# Side-chain swaps in an antibody Fv against biphenyl 2,3-dioxygenase

The target, bacterial biphenyl 2,3-dioxygenase or possibly one domain of it: MTEATDFVTVAPAADLPPGERLVFEYGRHWVVVFNVDGEYYAIEDCCTHEEYPLSEGTLRGYSIECAKHGANFDIRTGEVLAPPAIIPVKTYPVRIQDGQIQVAVPG

The starting Fv, heavy and light variable domains: VH: QVQLVQSGAEVKKPGASVKVSCKASGYIFNVRNIHWVRQAPGQGLEWMGYINTIDGNAKYNEKFRGKATMTSDTSASTAYMELSSLRSDDTAVYYCARVGHLSHDFLYWGQGTTVTVSS VL: DIVMTQSPSTLSASVGDRVTITCKASQDISDYLAWYQQKPGKAPKLLISDADTLESGVPSRFSGSGSGTEFTLTISSLQPDDFATYFCQQYKEEVTTFGQGTKLEIK

Here is the predicted structure of the unmutated complex.
């Protein structure tokens, strides 16, 4: 069950063009935001198989491949798309408000 | 290139205060906290705390709570640390520092600001 | 707070020597340990992350090992550029702490 979480302002949307990604820290979380042709998705930047940044991996469509052992995750849902991971990655709501990227991340 | 550039050396009397600045460039300022580390003459390194650049809240090492005040200004890409009620044992080099990725080790450091407190 | 104790405090060695610096933690820190090099008047420079991972651009003569409470930094063949002070840092806890330093001097 997801608790209500305030959105935090991370960066101007102009600083994250299509095809780019942005990694930020907040509280105990490392979060990567992807811009896929104007659609924004945010996930925990940590492969659930072994702690490794998913942001360093290759994105093909909506599938992010962990660079360490090749696990794949859907950036929209967090679901595992390929082994060796078996646990989904956490996702976070993203919105654009007043030209700013905002992400709902617990503090 | 990530850079942290600090304000210049300060000489102060006991009881005064000092505000050290740390200007960041080469990255989006809000993506990382800015940490402060002190080094007294001939001594090791001591973590003082950080300013959360997203929400403006500071986390302090309890040793420095009440002594240090950490703030930031996103529009200037600058973090600040103010030391109050200076004493001679506050004489040190003060560094700002930033982590790289997925760790809490400090990949990027400012050049240091020497604060000298003498009567 | 986790106390980090380095040994020796000062080490005298010659170019070409193999040297080892140790760092002991007051409690288990897993592999959350970094090593820094610091030259007079300069900021520390990160050498090693996660006990054994060499930072980009750091010469391969530097290596780190250990886990739990005991850690070592090894320089396999000293070069003139290596005479400096070395610090370890634990980051298992948010209140991060450093060792007191080891000064590596020319013999």
């Amino acid at each position: 069950m997801t608790e209500a979480t305030d959105f935090v302002t991370v960066a101007p949307a102009a600083d994250l063009p299509p095809g780019e990604r942005l990694v930020f820290e907040y509280g105990r979380h490392w979060v990567v935001v992807f811009n896929v042709d104007g659609e924004y998705y945010a996930i925990e930047d940590c492969c659930t198989h072994e702690e490794y940044p998913l942001s360093e991996g290759t994105l093909r469509g909506y599938s992010i491949e962990c660079a360490k052992h090749g696990a794949n995750f859907d950036i929209r849902t967090g679901e595992v798309l390929a082994p060796p991971a078996i646990i989904p990655v956490k996702t976070y709501p993203v919105r654009i408000q007043d030209g700013q990227i905002q992400v709902a991340v617990p503090g | 290139q990530v850079q942290l550039v600090q304000s210049g050396a300060e000489v102060k009397k006991p009881g005064a205060s000092v505000k050290v600045s740390c200007k960041a460039s080469g990255y989006i300022f809000n993506v990382r906290n800015i940490h402060w580390v002190r080094q007294a003459p001939g001594q090791g390194l001591e973590w003082m705390g950080y300013i959360n650049t997203i929400d403006g809240n500071a986390k302090y090492n309890e040793k420095f709570r009440g002594k240090a005040t950490m703030t930031s200004d996103t529009s200037a890409s600058t973090a600040y640390m103010e030391l109050s009620s200076l004493r001679s044992d506050d004489t040190a080099v003060y560094y700002c520092a930033r982590v790289g990725h997925l760790s809490h080790d400090f990949l990027y450091w400012g050049q240091g600001t020497t604060v000298t407190v003498s009567s | 707070d986790i106390v980090m104790t380095q040994s020796p405090s000062t080490l005298s060695a010659s170019v070409g020597d193999r040297v080892t610096i140790t760092c002991k933690a007051s409690q288990d820190i897993s592999d959350y340990l970094a090593w820094y090099q610091q030259k007079p008047g300069k900021a520390p420079k990160l050498l090693i992350s996660d006990a054994d991972t060499l930072e980009s651009g750091v010469p391969s003569r530097f290596s780190g090992s250990g886990s739990g409470t005991e850690f070592t930094l090894t320089i396999s063949s000293l070069q003139p550029d290596d005479f400096a002070t070395y610090f370890c840092q634990q980051y298992k806890e948010e209140v991060t702490t450093f060792g007191q330093g080891t000064k590596l001097e020319i013999k």

The site on the target combined strand residues V8 to A11, L22 to Y26 and W30 with loop residues G27, R28, D45 and E51 to P53, and helical S55 and E56. It offered aromatic and aliphatic surfaces interspersed with charges, mostly acidic.

All structures and outcomes were computed, and none was confirmed by experiment. Each design was built from and compared with the parent, the best design up to that point. Numbering runs sequentially along each chain and follows no antibody scheme.

## Heavy N33F and D55L

Predicted binding deteriorated sharply after heavy N33F and D55L. In the parent, the backbone of heavy N33 hydrogen-bonded to target E25, and heavy D55 bonded to and lay against target Y26. Both swaps replaced polar groups with hydrocarbon, but the design had no reliable pose from which to identify the cause. Neither was kept.

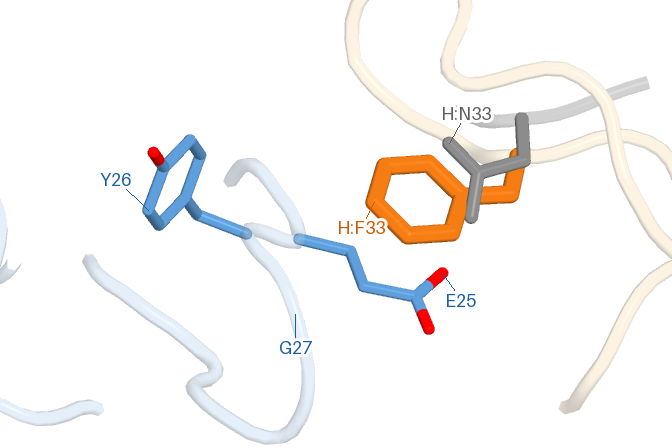
Heavy N33F, with the old side chain in gray, the new one in orange and target E25, Y26 and G27 in blue. These views use one predicted model apiece and draw its polar contacts as dashes; the discussion ignores those that don't recur across predictions.

## Heavy N33T and N52Y

With heavy N33T and N52Y in place, the Fv was predicted to bind worse. Heavy T33 retained the backbone bond to target E25 and added side-chain contact with it. Heavy Y52 lay against target Y26 and G27 and bonded to the G27 backbone, where asparagine had only grazed Y26. These richer contacts did not explain the decline, and the parent stood.

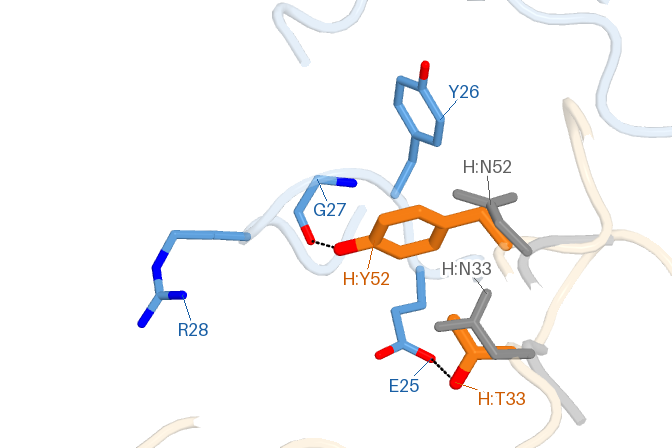
Heavy N52Y and N33T beside target E25, Y26, G27 and R28.

## Heavy N30S and S103K

Heavy N30S with S103K was a predicted gain for binding, and this design became the parent. In CDR-H1, heavy N30 had only brushed target T9 and V10, whereas the shorter serine hydrogen-bonded to the V10 backbone. Heavy 103, in CDR-H3, remained at the fringe of target W30, and light Y32 gained a hydrogen bond to target E51. The new bonds may have helped, as may lysine's charge near an acidic surface, but neither swap was tested alone.

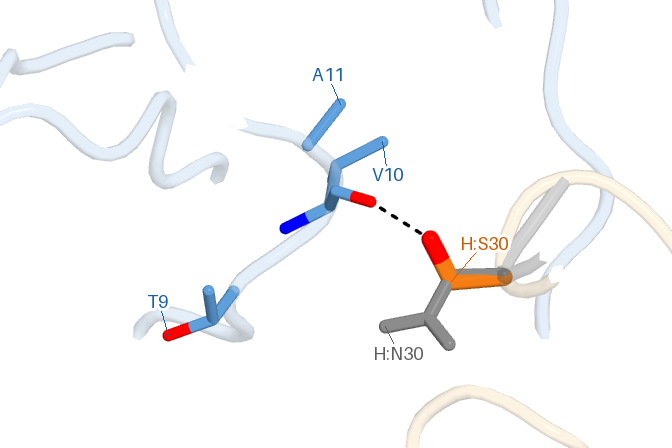
Heavy N30S beside target T9, V10 and A11.

## Heavy I54L and K103N

Modelled binding weakened after heavy I54L and K103N, and both were dropped. In CDR-H2, leucine kept isoleucine's contacts with target V8, F24 and Y26 and added V10, while heavy 103 still hardly reached target W30. Despite gains elsewhere, heavy N52 and D55 lost their packing against target Y26, as did heavy R32 against target E25. Leucine's different branching may have unsettled its neighbours, although the lost charge could also have mattered.

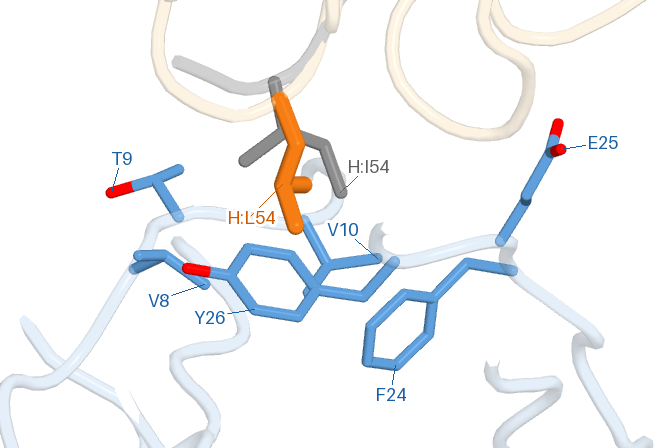
Heavy I54L among target V8 to V10 and F24 to Y26.

## Heavy D55V and light Y32N

With heavy D55V and light Y32N in place, the Fv was expected to bind about as well as before. Valine gave up the hydrogen bond to target Y26 but rested against its ring and target V8. The shorter light N32 lost the bond to target E51. Heavy N33, Y50 and N52 engaged target G27, while heavy I28 and S30 lost their holds on the target. Gains and losses plausibly cancelled, and the parent was retained.

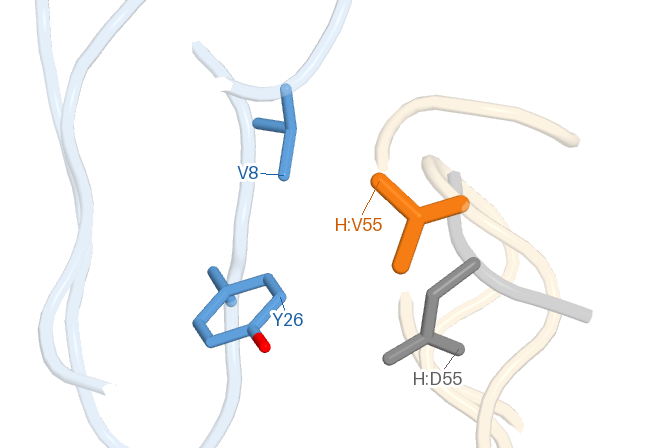
Heavy D55V beside target V8 and Y26.

## Heavy S30V and G100W

Heavy S30V with G100W was a computed loss for binding and was set aside. Valine, lacking a hydroxyl, replaced the hydrogen bond to the target V10 backbone with simple packing. Tryptophan reached target E56, where glycine had only skimmed target W30, and heavy I28 lost contact with target D15. Either the missing bond or the bulk imposed on a flexible loop position could have been responsible.

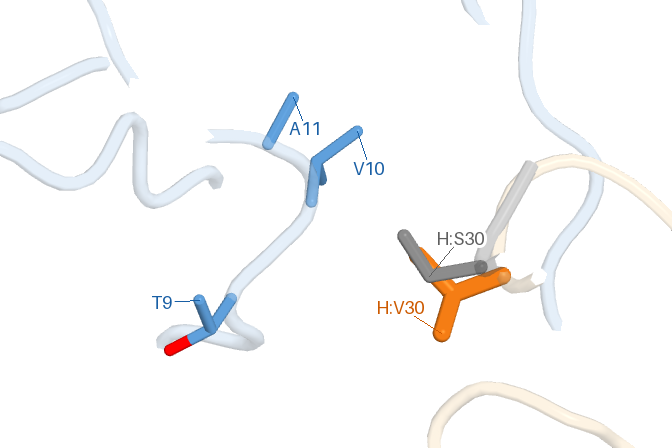
Heavy S30V next to target T9, V10 and A11.

## Heavy N33P and L102F

Predicted binding remained comparable after heavy N33P and L102F, so the parent stayed. Proline, which has no backbone NH, still touched target E25 but lost both hydrogen bonds that asparagine made to it in this parent; heavy H104 supplied one instead. Heavy F102 kept leucine's contacts with target W30 and P53, extended to C46, E51 and Y52, and bonded to W30 through its backbone. That wider footprint may have offset a cost of proline.

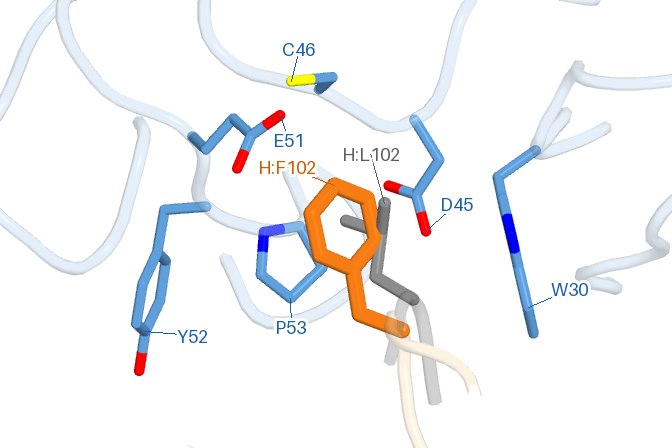
Heavy L102F with target W30, D45, C46 and E51 to P53.

## Heavy I28V and N33R

With heavy I28V and N33R in place, the Fv was predicted to bind far worse, and neither swap was kept. In the parent, heavy I28 lay against target A11 and D15, and heavy N33 held target E25. The new design could not be placed with confidence. Arginine might seem a natural partner for glutamate, but this result and the earlier one with phenylalanine suggested limited room at heavy 33, though each involved a second swap.

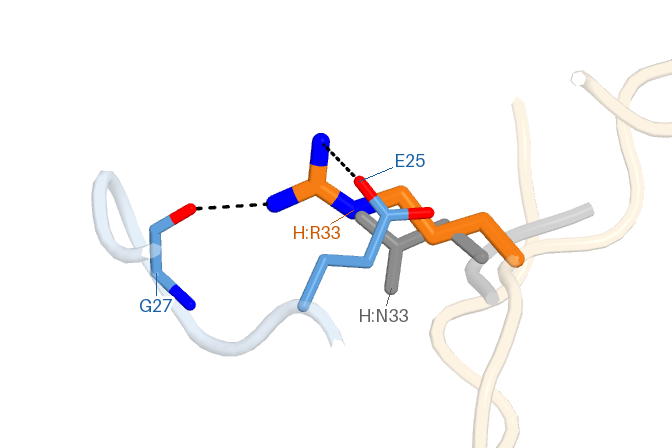
Heavy N33R near target E25 and G27.

## Heavy I54M and light Y32N

Heavy I54M with light Y32N was a loss for modelled binding, leaving the parent unchanged. Methionine added target T9 and V10 to isoleucine's contacts, but heavy N52 came away from target Y26, and light N32 again lacked the bond to target E51. Because light Y32N had been tolerated in another pairing, suspicion fell tentatively on methionine, whose flexible chain may have supported the loop less well.

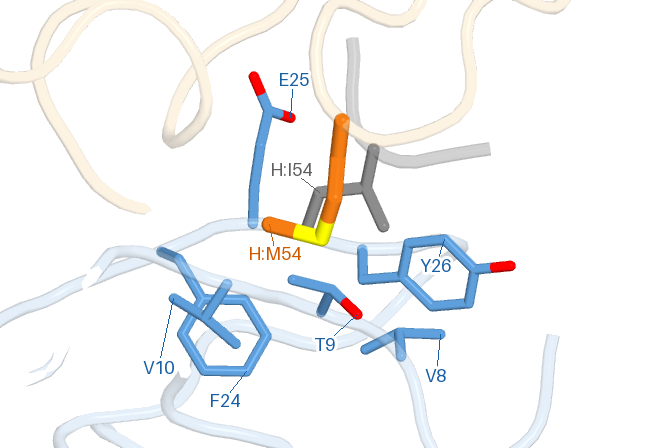
Heavy I54M among target V8 to V10 and F24 to Y26.

## Heavy R32H and I54F

Computed binding deteriorated after heavy R32H and I54F, and the design was dropped. Histidine still met target W30 but lost arginine's contact with target E25 and its bond to the V23 backbone. Phenylalanine lay on target V10 and F24, abandoning V8 and Y26. Contacts formed around target G27, while heavy I28 left target A11 and D15 and heavy V31 left target L22. The ring at heavy 54 may have been too bulky to sit as isoleucine did.

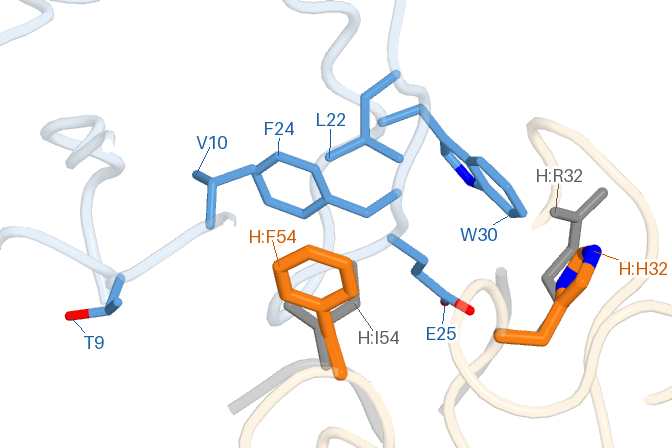
Heavy I54F and R32H, with the old binder laid onto the new pose, beside target T9, V10, L22, F24, E25 and W30.

## Heavy H101F

With heavy H101F alone, the Fv was predicted to bind better, and it became the parent. Histidine had only grazed target W30 and E56 in the preceding parent, whereas phenylalanine settled against target V23, W30 and P53, a nonpolar patch that plausibly suited a hydrocarbon ring. The effect also spread: heavy N33, Y50 and N52 engaged target G27, while heavy I28 lost its packing and heavy S30 its bond to target V10.

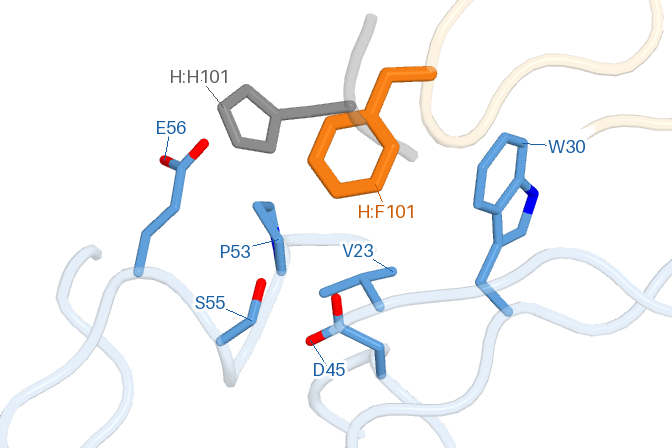
Heavy H101F with target V23, W30, D45, P53, S55 and E56.

## Heavy V31R and R32H

Heavy V31R with R32H was a gain for predicted binding, and both swaps were carried forward. Heavy R31 preserved valine's backbone-to-backbone bond with target E25 and its contact with F24, and also reached L22, probably through its long aliphatic stem. Heavy R32 touched only target W30 in this parent, and histidine did the same. Histidine may therefore have sacrificed less here than when paired with heavy I54F, but the credit could not be divided.

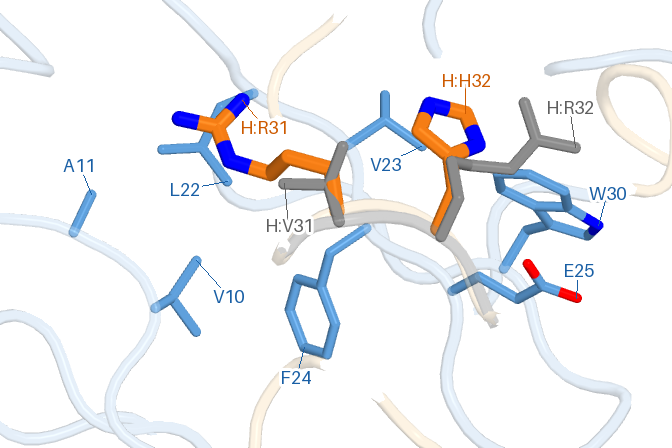
Heavy V31R and R32H beside target V10, A11, L22 to E25 and W30.

## Heavy Y50E and light Y91H

Modelled binding was little changed after heavy Y50E and light Y91H, and neither was adopted. Glutamate scarcely reached target G27, on which tyrosine had rested. Light 91 kept its bond to target R28, presumably because it came from the backbone. Heavy K59 gained a hold on target G107, but light Y32 lost its bond to target E51, and the like-charged light D50 drew near that glutamate. These changes apparently balanced.

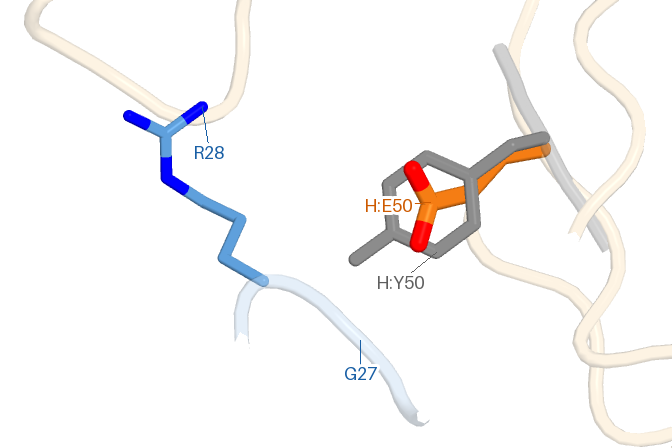
Heavy Y50E beside target G27 and R28.

## Heavy R31L and F101H

With heavy R31L and F101H in place, the Fv was expected to bind much as the parent did, and the parent was kept. Leucine reproduced arginine's contacts with target L22, F24 and E25, suggesting that reach mattered more than charge. Histidine now occupied phenylalanine's patch on target V23, W30 and P53 and also hydrogen-bonded to target D45, as in the starting design. Either ring seemed serviceable once seated there.

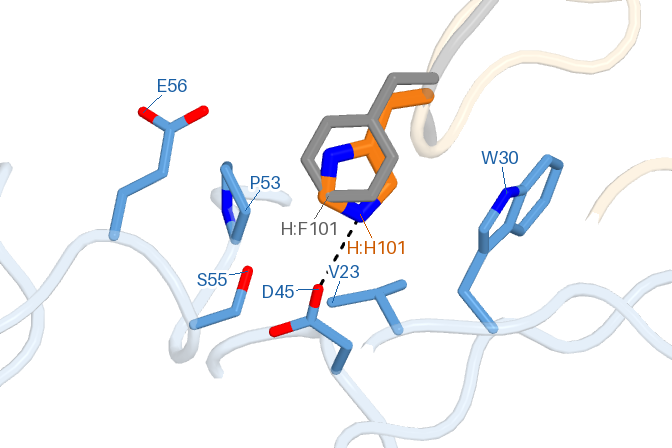
Heavy F101H among target V23, W30, D45, P53, S55 and E56.

## Heavy R31V and L102K

Heavy R31V with L102K was a predicted loss for binding and was not retained. Valine no longer reached target L22. Lysine kept target W30, touched C46 and formed a salt bridge with E51, but surrendered leucine's contacts with Y52 and P53. Heavy F101 also shifted from target V23 toward D45 and C46. The salt bridge apparently did not repay the nonpolar packing lost at the two positions.

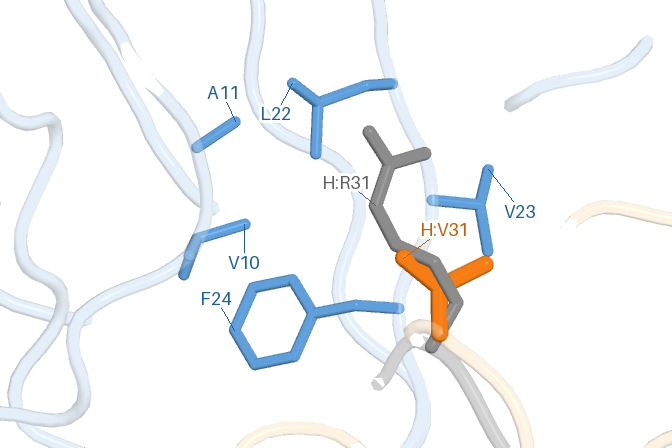
Heavy R31V beside target V10, A11 and L22 to F24.

## Heavy N30S, V31R, R32H, H101F and S103K together

The best design overall was the parent established by heavy V31R and R32H, which also carried heavy N30S, H101F and S103K. It was predicted to bind far better than the starting Fv, and its interface was modelled with confidence.

Its sequence: VH: QVQLVQSGAEVKKPGASVKVSCKASGYIFSRHNIHWVRQAPGQGLEWMGYINTIDGNAKYNEKFRGKATMTSDTSASTAYMELSSLRSDDTAVYYCARVGFLKHDFLYWGQGTTVTVSS VL: DIVMTQSPSTLSASVGDRVTITCKASQDISDYLAWYQQKPGKAPKLLISDADTLESGVPSRFSGSGSGTEFTLTISSLQPDDFATYFCQQYKEEVTTFGQGTKLEIK

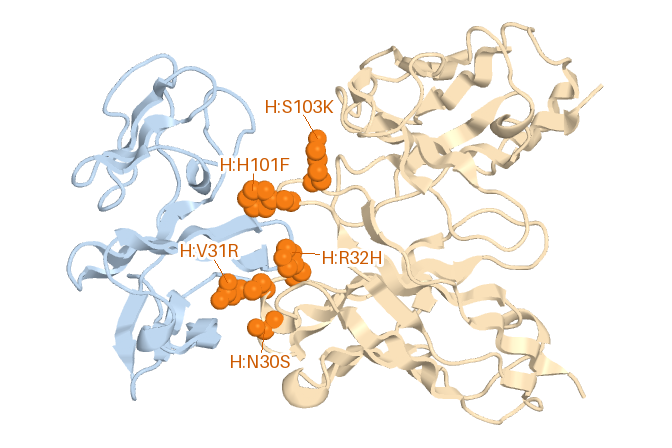
The whole final complex, with the target in pale blue, the binder in pale orange and side chains that differ from the start as orange spheres.

## What the target asked of a binder

The predictions favored an interface carried mainly by the heavy chain. In CDR-H1, heavy 31 paired its backbone with target E25 and appeared to need enough length, as arginine or leucine, to cover target L22 and F24. Histidine sufficed at heavy 32 against target W30, and a compact asparagine at heavy 33 linked target E25 and G27.

In CDR-H2, they favored isoleucine at heavy 54 against target V8, V10, F24 and Y26, with polar heavy N52, D55 and N57 bonding to target G27 or Y26. In CDR-H3, they favored a ring at heavy 101 seated on target V23, W30 and P53, beside a nonpolar leucine or phenylalanine at heavy 102. The light chain added backbone bonds from Y91 and K92 to target R28, and a bond from Y32 to target E51.

Although the evidence came from paired swaps, the predictions argued against bulk at heavy 33, leucine, methionine or phenylalanine at heavy 54, lysine at heavy 102, and valine at heavy 30 combined with tryptophan at heavy 100. Extra contacts alone were a poor guide: the favored side chains covered the target's nonpolar patches while preserving the hydrogen bonds along target E25 to G27.